The target is the beta subunit of an aromatic-ring-hydroxylating dioxygenase from Euzebya, possibly a single domain of it.

Target: MAVHDFLNHEAELLDAHEYRSWLEMWEDDGIYWVPASDRSADDPDSAINIIYDNRRRIERRVAQLETGLRHAQIPASRLVRTIGTISATASDEGVDVRMAFVLVESRREQHVWSGRVEYALRARDEGFGIRQKKVLLVDPRKPLRTLAFLP

Starting nanobody, numbered sequentially along the chain: QVQLQESGGGLVQAGGSLRLSCAASGRIFSTYSMGWFRQAPGKEREFVAAVSLRRGSTYNADSVKGRFTISRDNAKNTVSLQMNSLKPEDTAVYYCAAIENPFVIDDEYDYWGQGTQVTVSS

A model of the two together, with the target as the first chain:
Amino acid sequence: MAVHDFLNHEAELLDAHEYRSWLEMWEDDGIYWVPASDRSADDPDSAINIIYDNRRRIERRVAQLETGLRHAQIPASRLVRTIGTISATASDEGVDVRMAFVLVESRREQHVWSGRVEYALRARDEGFGIRQKKVLLVDPRKPLRTLAFLP
Amino acid sequence: QVQLQESGGGLVQAGGSLRLSCAASGRIFSTYSMGWFRQAPGKEREFVAAVSLRRGSTYNADSVKGRFTISRDNAKNTVSLQMNSLKPEDTAVYYCAAIENPFVIDDEYDYWGQGTQVTVSS
């Protein structure tokens, strides 16, 4: 299923810290959104966000992660995530997707991250592009310093 | 182009209060958020508080929750940080910051003031 292959590819890129390849999955008008609240966030201005990036800010974030010199990135996190509970619904420009993930991060000690993801995917000639990725963490109040990777 | 200038820093004893102000000049639109960060010597700059100019909603970091209050005066284009029950660990340079975006925890804001020193003695 093309949607599953797309989502698996994204997960592999993020687990491998392949951020430039991951950036190519985004549309020019893409929005990357990680609320810092356990509430379902409908308005990014109504609560604090860990991430709320347009394309330009996604590119800036990727550039910073690629330096590898931030204190939060040393030592580099070893990551593996699983994705599942995937539902996909046709939309006017492509596909809307909901899924769940569980991620193990190992950096001095192990941490488990989990949540749900809502995607708006735009159809391309081949495959998809991400128009919006919204990550709803189970425990979104963790300090910013734990973002040595992208969920 | 936005320019930010902090004021109100100084020396205060533990348990005391200070009020920081940030005057913004240039174009500030309702799509902006403004906030405060702080940096103690040898530490990374950390988020303190922010306000959405569109919604008026605010957020305070857990370390200052209940003690600090951010507010905005739309008529004066000023954002203030009321700091109560100050502790020695609040000692830092405090920076005003602005971003044309919903407010975020990380320090990727677009505009920064020069900082104002707050020193809390025991």

All structures and binding outcomes described here were computed; none was measured.

### Candidate 1: Y59E + E108N

Our calculations indicated that Y59E + E108N favored complex formation with the target, so both changes were carried forward. Y59, in CDR2, had packed on the target's I48, and E59 still did. In CDR3, E108 had reached the target's Q64 with its side chain and R57 through its backbone. N108 instead made side-chain hydrogen bonds to the target's D53, R60 and the backbone of R57. A neutral amide can pair with both an acid and an arginine, which may have helped, although the two changes were not separated.

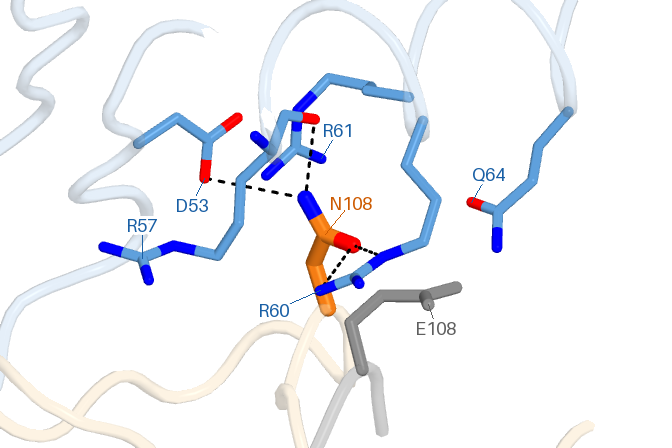
E108N in close-up, with the old side chain in gray, the new one in orange and the target's D53, R57, R60, R61 and Q64 in blue. Dashes in these pictures mark polar contacts in a single prediction; some don't hold up in repeat predictions, and the text doesn't count them.

### Candidate 2: E59S + Y109N

The E59S + Y109N variant was expected to bind the target far less tightly than the parent sequence, which was kept. In the parent sequence, E59 packed on the target's I48, while Y109, late in CDR3, made a backbone hydrogen bond to R60. The model gave no reliable placement for either new residue, so the contacts cannot say which change did the damage, or how.

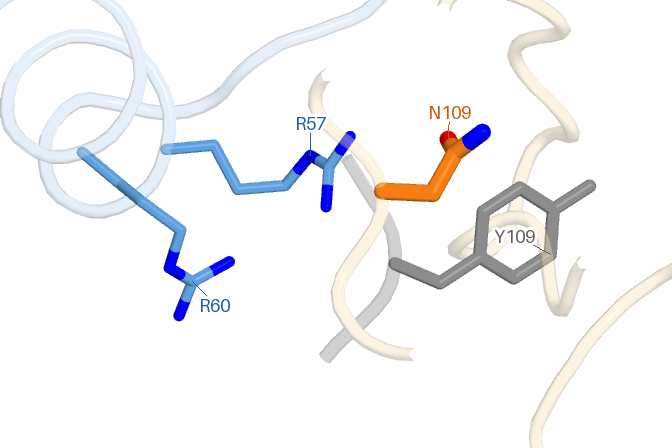
Y109N in close-up, with the target's R57 and R60.

### Candidate 3: V104H + N108D

Carrying V104H + N108D, the binder was predicted to form an interaction with the target that was weaker than that of the parent sequence, which stayed in place. V104, in the middle of CDR3, had packed on the target's N49, I50, I51 and Y52; H104 kept only N49. D108 lost the hydrogen bonds of N108 and merely packed on R60. A likely factor was the poor match between a polar histidine ring and the two isoleucines, but the aspartate may have contributed as much.

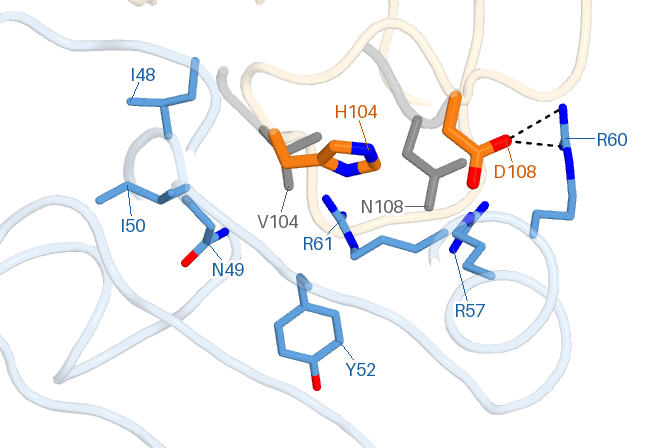
V104H and N108D in close-up, with the target's I48, N49, I50, Y52, R57, R60 and R61.

### Candidate 4: V104L + D106V

Our calculations indicated that V104L + D106V disfavored complex formation with the target, and neither change was kept. The binder's pose shifted. L104 moved to the target's A47, I48 and N49, leaving I50, I51 and Y52. D106, also in CDR3, had formed a salt bridge with R61; V106 packed on I48, I50 and L144 instead. The lost charge pairing plausibly outweighed the added nonpolar contact, though the shift blurs any residue-by-residue reading.

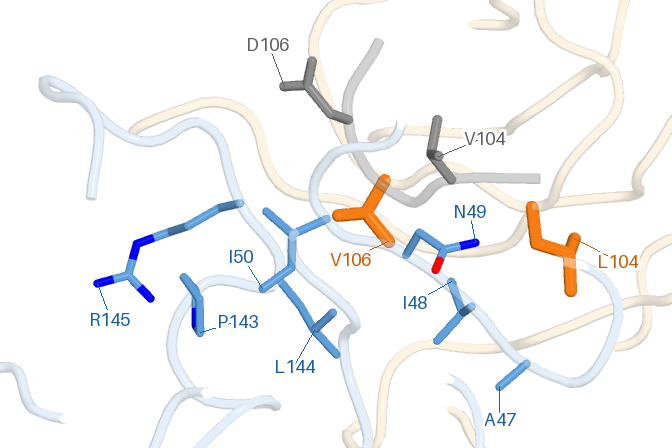
V104L and D106V in close-up, with the target's A47, I48, N49, I50, P143, L144 and R145.

### Candidate 5: D106E + N108H

The D106E + N108H variant was expected to bind the target far less tightly than the parent sequence, which was retained. Two CDR3 anchors were altered at once: D106, with its salt bridge to the target's R61 and backbone pairing with I50, and N108, with its hydrogen bonds around D53, R57 and R60. Neither E106 nor H108 could be placed with confidence, so the cause remains open.

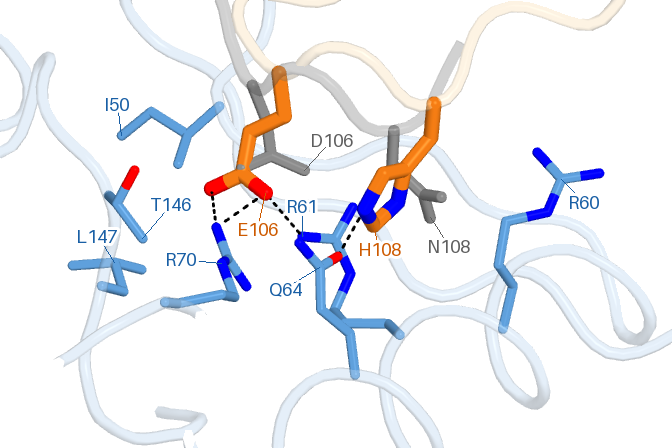
N108H and D106E in close-up, with the target's I50, R60, R61, Q64, R70, T146 and L147.

### Candidate 6: D106E + N108G

Carrying D106E + N108G, the binder was predicted to form an interaction with the target that was far weaker than that of the parent sequence, which again stayed. This time the model was readable. E106 formed salt bridges with the target's R61 and R70, one more than D106 had made. G108 only grazed R57 and R60. Glycine has no side chain to replace the hydrogen bonds of N108, and that probably contributed to the loss, although D106E was present too.

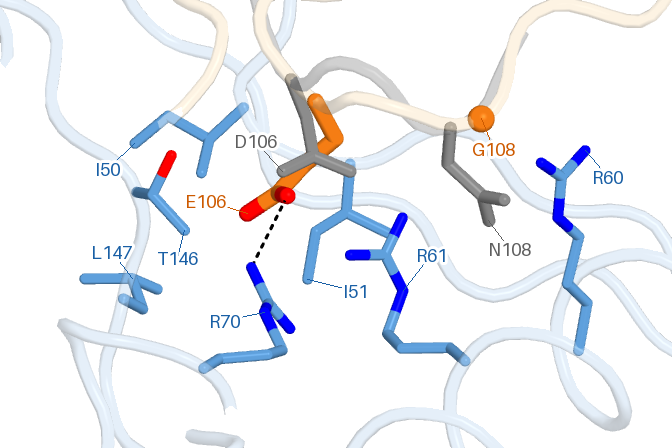
D106E and N108G in close-up, with the target's I50, I51, R60, R61, R70, T146 and L147.

### Candidate 7: N108S + Y109L

Our calculations indicated that N108S + Y109L strongly disfavored complex formation with the target, and the parent sequence was unchanged. These neighbors in CDR3 face the target's arginine-rich helix: N108 hydrogen-bonded to D53, R60 and the backbone of R57, and Y109 used its backbone to reach R60. The model did not settle on a position for S108 or L109, so no contact-level explanation is available.

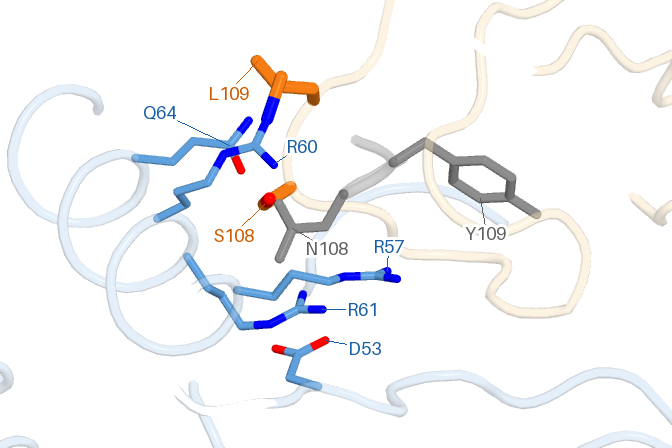
N108S and Y109L in close-up, with the target's D53, R57, R60, R61 and Q64.

### Candidate 8: V104R + D110Y

The V104R + D110Y variant was expected to bind the target far less tightly than the parent sequence, which was kept. V104 lay against the strand residues I50, I51 and Y52, while D110, at the end of CDR3, formed salt bridges with the target's R56, R57 and R60. The new residues had no dependable pose. Still, the pair added a positive charge and removed a negative one beside a cluster of arginines, a plausible source of trouble.

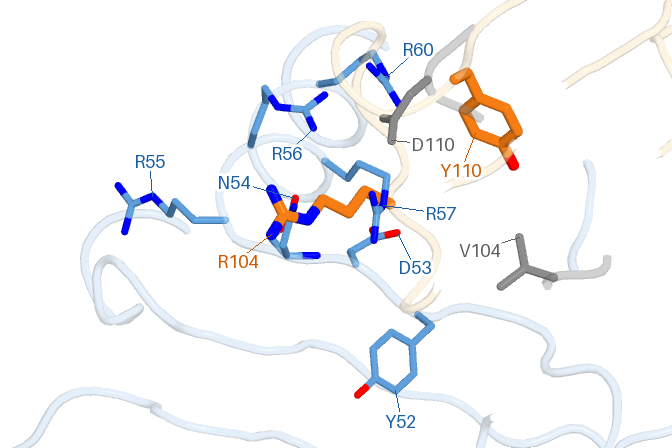
V104R and D110Y in close-up, laid onto the earlier design's pose, with the target's Y52, D53, N54, R55, R56, R57 and R60.

### Candidate 9: S52L + D106P

Carrying S52L + D106P, the binder was predicted to form an interaction with the target that was far weaker than that of the parent sequence, so neither change was adopted. S52, in CDR2, had made only slight contact with the target's D45. D106 had more at stake, with its salt bridge to R61 and its backbone hydrogen bonding with I50. Proline carries no charge to pair with R61, which may have mattered, but the variant's own pose was too uncertain to confirm it.

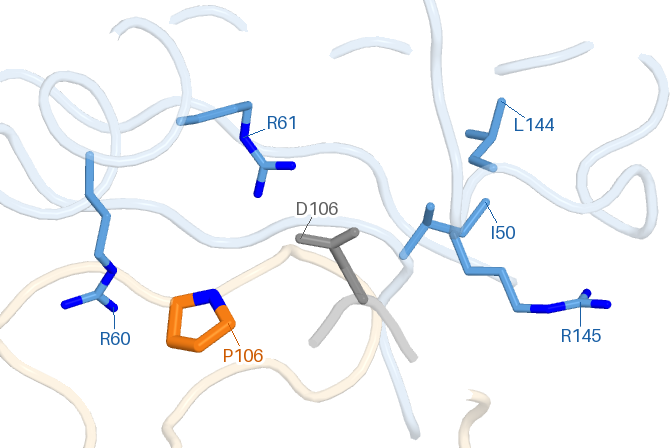
D106P in close-up, laid onto the earlier design's pose, with the target's I50, R60, R61, L144 and R145.

### Candidate 10: R54Q + V104R

Our calculations indicated that R54Q + V104R disfavored complex formation with the target, and the parent sequence held. R54, in CDR2, had formed a salt bridge with the target's D45; Q54 found no lasting partner. R104 packed on N49 and Y52 and hydrogen-bonded to the backbone of Y52, but lost I50 and I51 and sat near R57. Loss of one charge pair and the approach of two positive charges both offer reasonable explanations, and the pair cannot rank them.

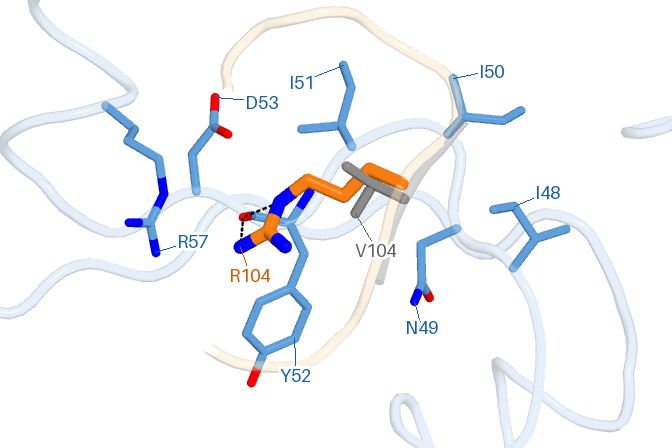
V104R in close-up, with the target's I48, N49, I50, I51, Y52, D53 and R57.

### Candidate 11: F103L + V104T

The F103L + V104T variant was expected to bind the target more tightly than the parent sequence, and it became the new parent. L103 kept the packing of F103 on the target's I48 and its backbone hydrogen bonds with N49, giving up only A47. T104 kept all four neighbors of V104: N49, I50, I51 and Y52. Elsewhere, the framework residue E44 gained contact with A72, and R55 in CDR2 gained a hydrogen bond to the backbone of D45. Threonine is close to valine in size, which fits the preserved packing, but the gain cannot be assigned to either change.

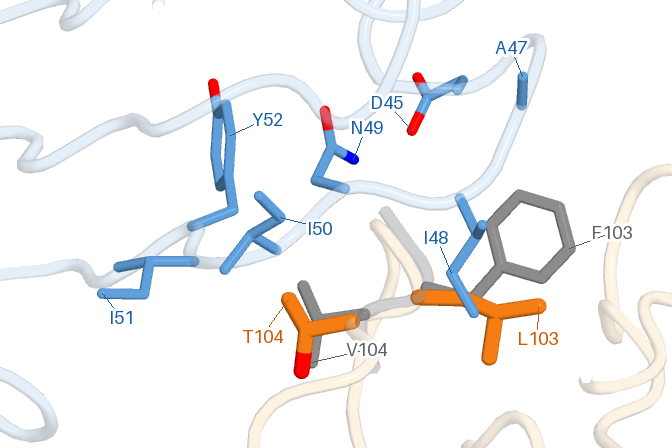
V104T and F103L in close-up, with the target's D45, A47, I48, N49, I50, I51 and Y52.

### Candidate 12: E100D + N108E

Carrying E100D + N108E, the binder was predicted to form an interaction with the target that was far weaker than that of the parent sequence, which was retained. E100, early in CDR3, had made a backbone hydrogen bond to the target's R57; D100 made no lasting contact. E108 gained salt bridges with R60 and R70 but lost the hydrogen bond of N108 to D53. An acid is a poor partner for another acid, so D53 may have counted against E108 despite the new charge pairs.

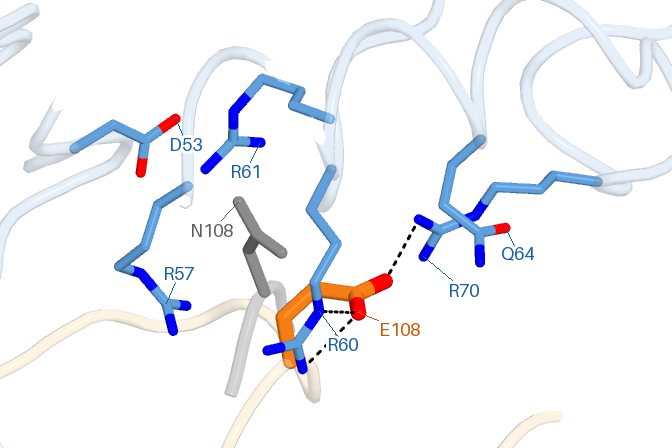
N108E in close-up, with the target's D53, R57, R60, R61, Q64 and R70.

### Candidate 13: N101K + N108W

Our calculations indicated that N101K + N108W strongly disfavored complex formation with the target, and both changes were dropped. N101, in CDR3, had lightly touched the target's D45 and R57; K101 formed a salt bridge with D45. W108 packed on R60, R61 and Q64, but the side-chain hydrogen bonds of N108 to D53, R60 and the backbone of R57 disappeared. E44 also lost its contacts with H71 and A72. The bulky indole probably could not replace the polar network of asparagine.

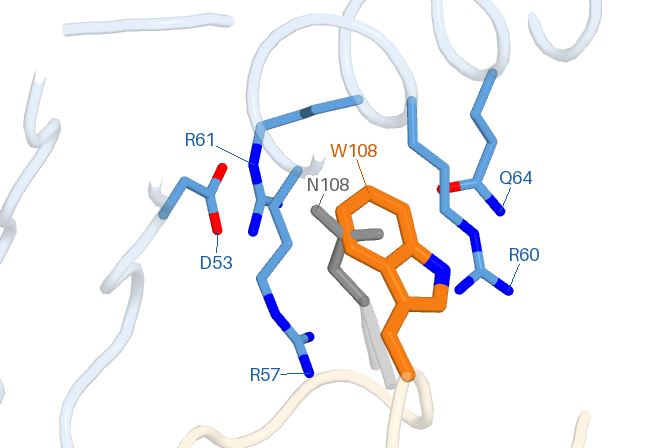
N108W in close-up, with the target's D53, R57, R60, R61 and Q64.

### Candidate 14: E100Y + D107E

The E100Y + D107E variant was expected to bind the target less tightly than the parent sequence, which stayed. Y100 lost the backbone hydrogen bond to the target's R57 and found no stable contact. D107, in CDR3, had formed a salt bridge with R70, whereas E107 only brushed against it. The charge was the same, so the longer side chain may simply have fitted less well; the loss at position 100 could equally have contributed.

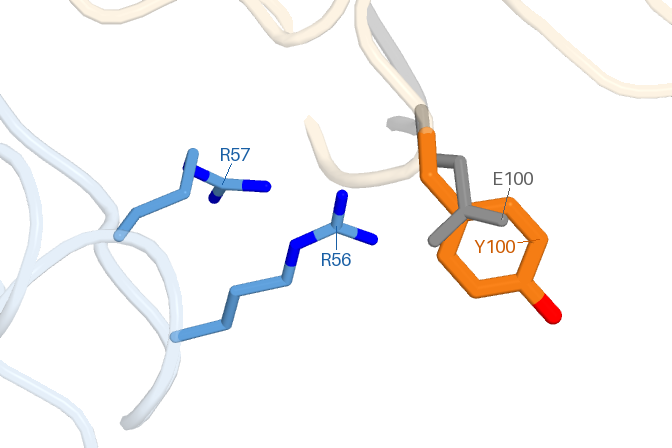
E100Y in close-up, with the target's R56 and R57.

### Candidate 15: P102N + D110E

Carrying P102N + D110E, the binder was predicted to form an interaction with the target that was weaker than that of the parent sequence, which was kept. P102, in CDR3, had packed on the target's P44 and Y52. N102 kept that packing and added hydrogen bonds to D45 and the backbone of P44. E110, however, held a salt bridge only with R56, where D110 had also engaged R57 and R60. The lost charge pairs are the likelier reason, though not an isolated one.

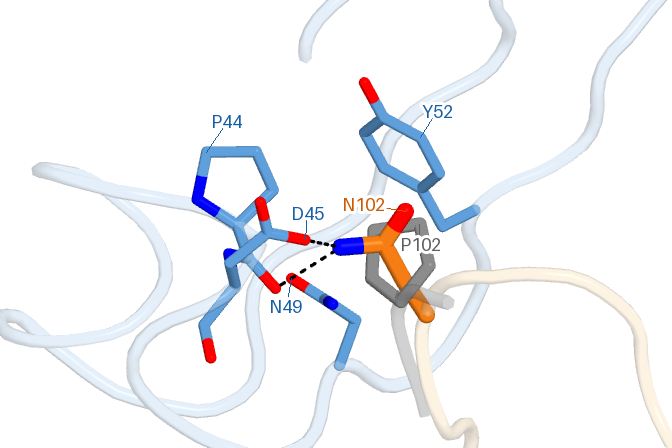
P102N in close-up, with the target's P44, D45, N49 and Y52.

### Candidate 16: P102G + D107I

Our calculations indicated that P102G + D107I disfavored complex formation with the target, and the parent sequence remained. G102 traded packing on the target's P44 and Y52 for a backbone hydrogen bond to D45. I107 lost the salt bridge of D107 with R70 and gained no lasting contact. Both losses fit the chemistry: glycine offers little surface to pack, and isoleucine has no charge to offer an arginine.

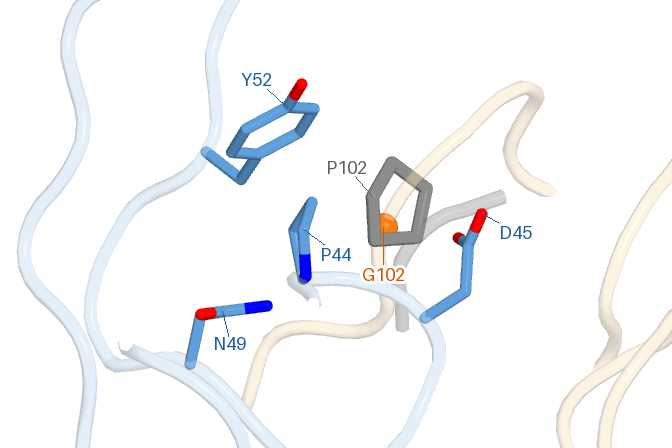
P102G in close-up, with the target's P44, D45, N49 and Y52.

### Candidate 17: N101G + Y109W

The N101G + Y109W variant was expected to bind the target more tightly than the parent sequence, and both changes were carried forward. N101 had only skimmed the target's D45 and R57, and G101 still skimmed D45. Y109 had lightly touched R60; W109 made a backbone hydrogen bond to it. That bond does not involve the tryptophan ring, and such small differences in contact do not fully explain the gain.

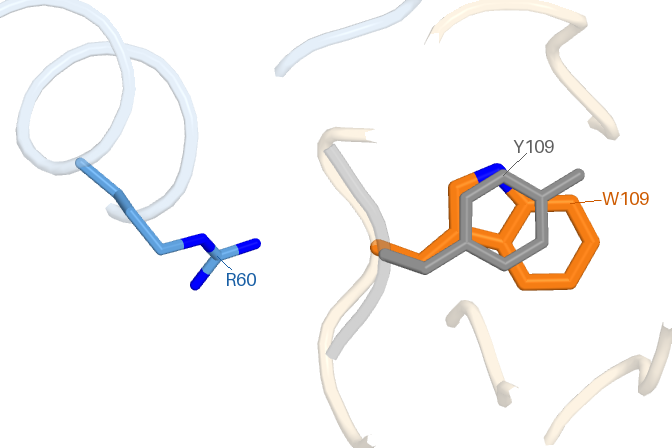
Y109W in close-up, with the target's R60.

### Candidate 18: I99Q + D110Q

Carrying I99Q + D110Q, the binder was predicted to form an interaction with the target that was weaker than that of the parent sequence, so neither change was kept. I99, at the start of CDR3, had packed on the target's R57; Q99 hydrogen-bonded to it instead. Q110 remained near R56, R57 and R60 but made only slight contact. Glutamine is neutral and cannot form the salt bridges of D110, a probable part of the loss.

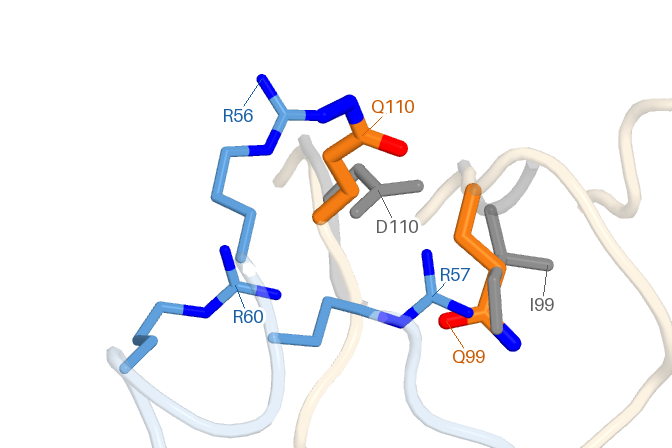
D110Q and I99Q in close-up, with the target's R56, R57 and R60.

### What this target wants from a binder

The best design overall was the one from candidate 17, which combined Y59E, N101G, F103L, V104T, E108N and Y109W. It was predicted to bind far more tightly than the starting nanobody, with a confidently modelled interface.

Final design: QVQLQESGGGLVQAGGSLRLSCAASGRIFSTYSMGWFRQAPGKEREFVAAVSLRRGSTENADSVKGRFTISRDNAKNTVSLQMNSLKPEDTAVYYCAAIEGPLTIDDNWDYWGQGTQVTVSS

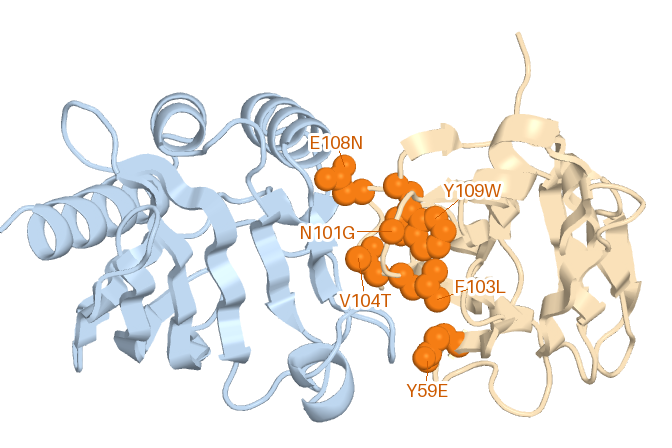
The whole final complex, with the target in pale blue, the binder in pale orange and the side chains that differ from the start as orange spheres.

CDR3 carried most of this interface. The predictions favor aspartates at 106, 107 and 110, facing the target's R61, R70 and the R56/R57/R60 group respectively. Every replacement tried there, including glutamate, belonged to a losing pair, so negative charge alone did not appear to be enough. Because each came with a second change, the size of each aspartate's contribution is unknown.

At 108, the predictions favor asparagine, whose polar side chain bridged D53, R60 and the backbone of R57. Aspartate, glutamate, histidine, glycine, serine and tryptophan all appeared in losing pairs.

At 104, a compact valine or threonine suited the strand formed by I50, I51 and Y52; histidine, leucine and arginine did not fare well in their combinations. Next to it, leucine at 103 kept the contact with I48, and proline at 102 remained the best choice tried against P44 and Y52.

The supporting positions are less certain. Glutamate at 59, glycine at 101 and tryptophan at 109 all arrived in winning pairs, without proof that each helped. Keeping I99, E100 and R54 is also the safer course, since changes there occurred only in losing pairs.

Overall, the predictions favor acids matched to the target's arginines, a small side chain against its strand and a neutral amide beside D53. They advise against adding positive charge near R57 or giving up an aspartate for extra nonpolar contact.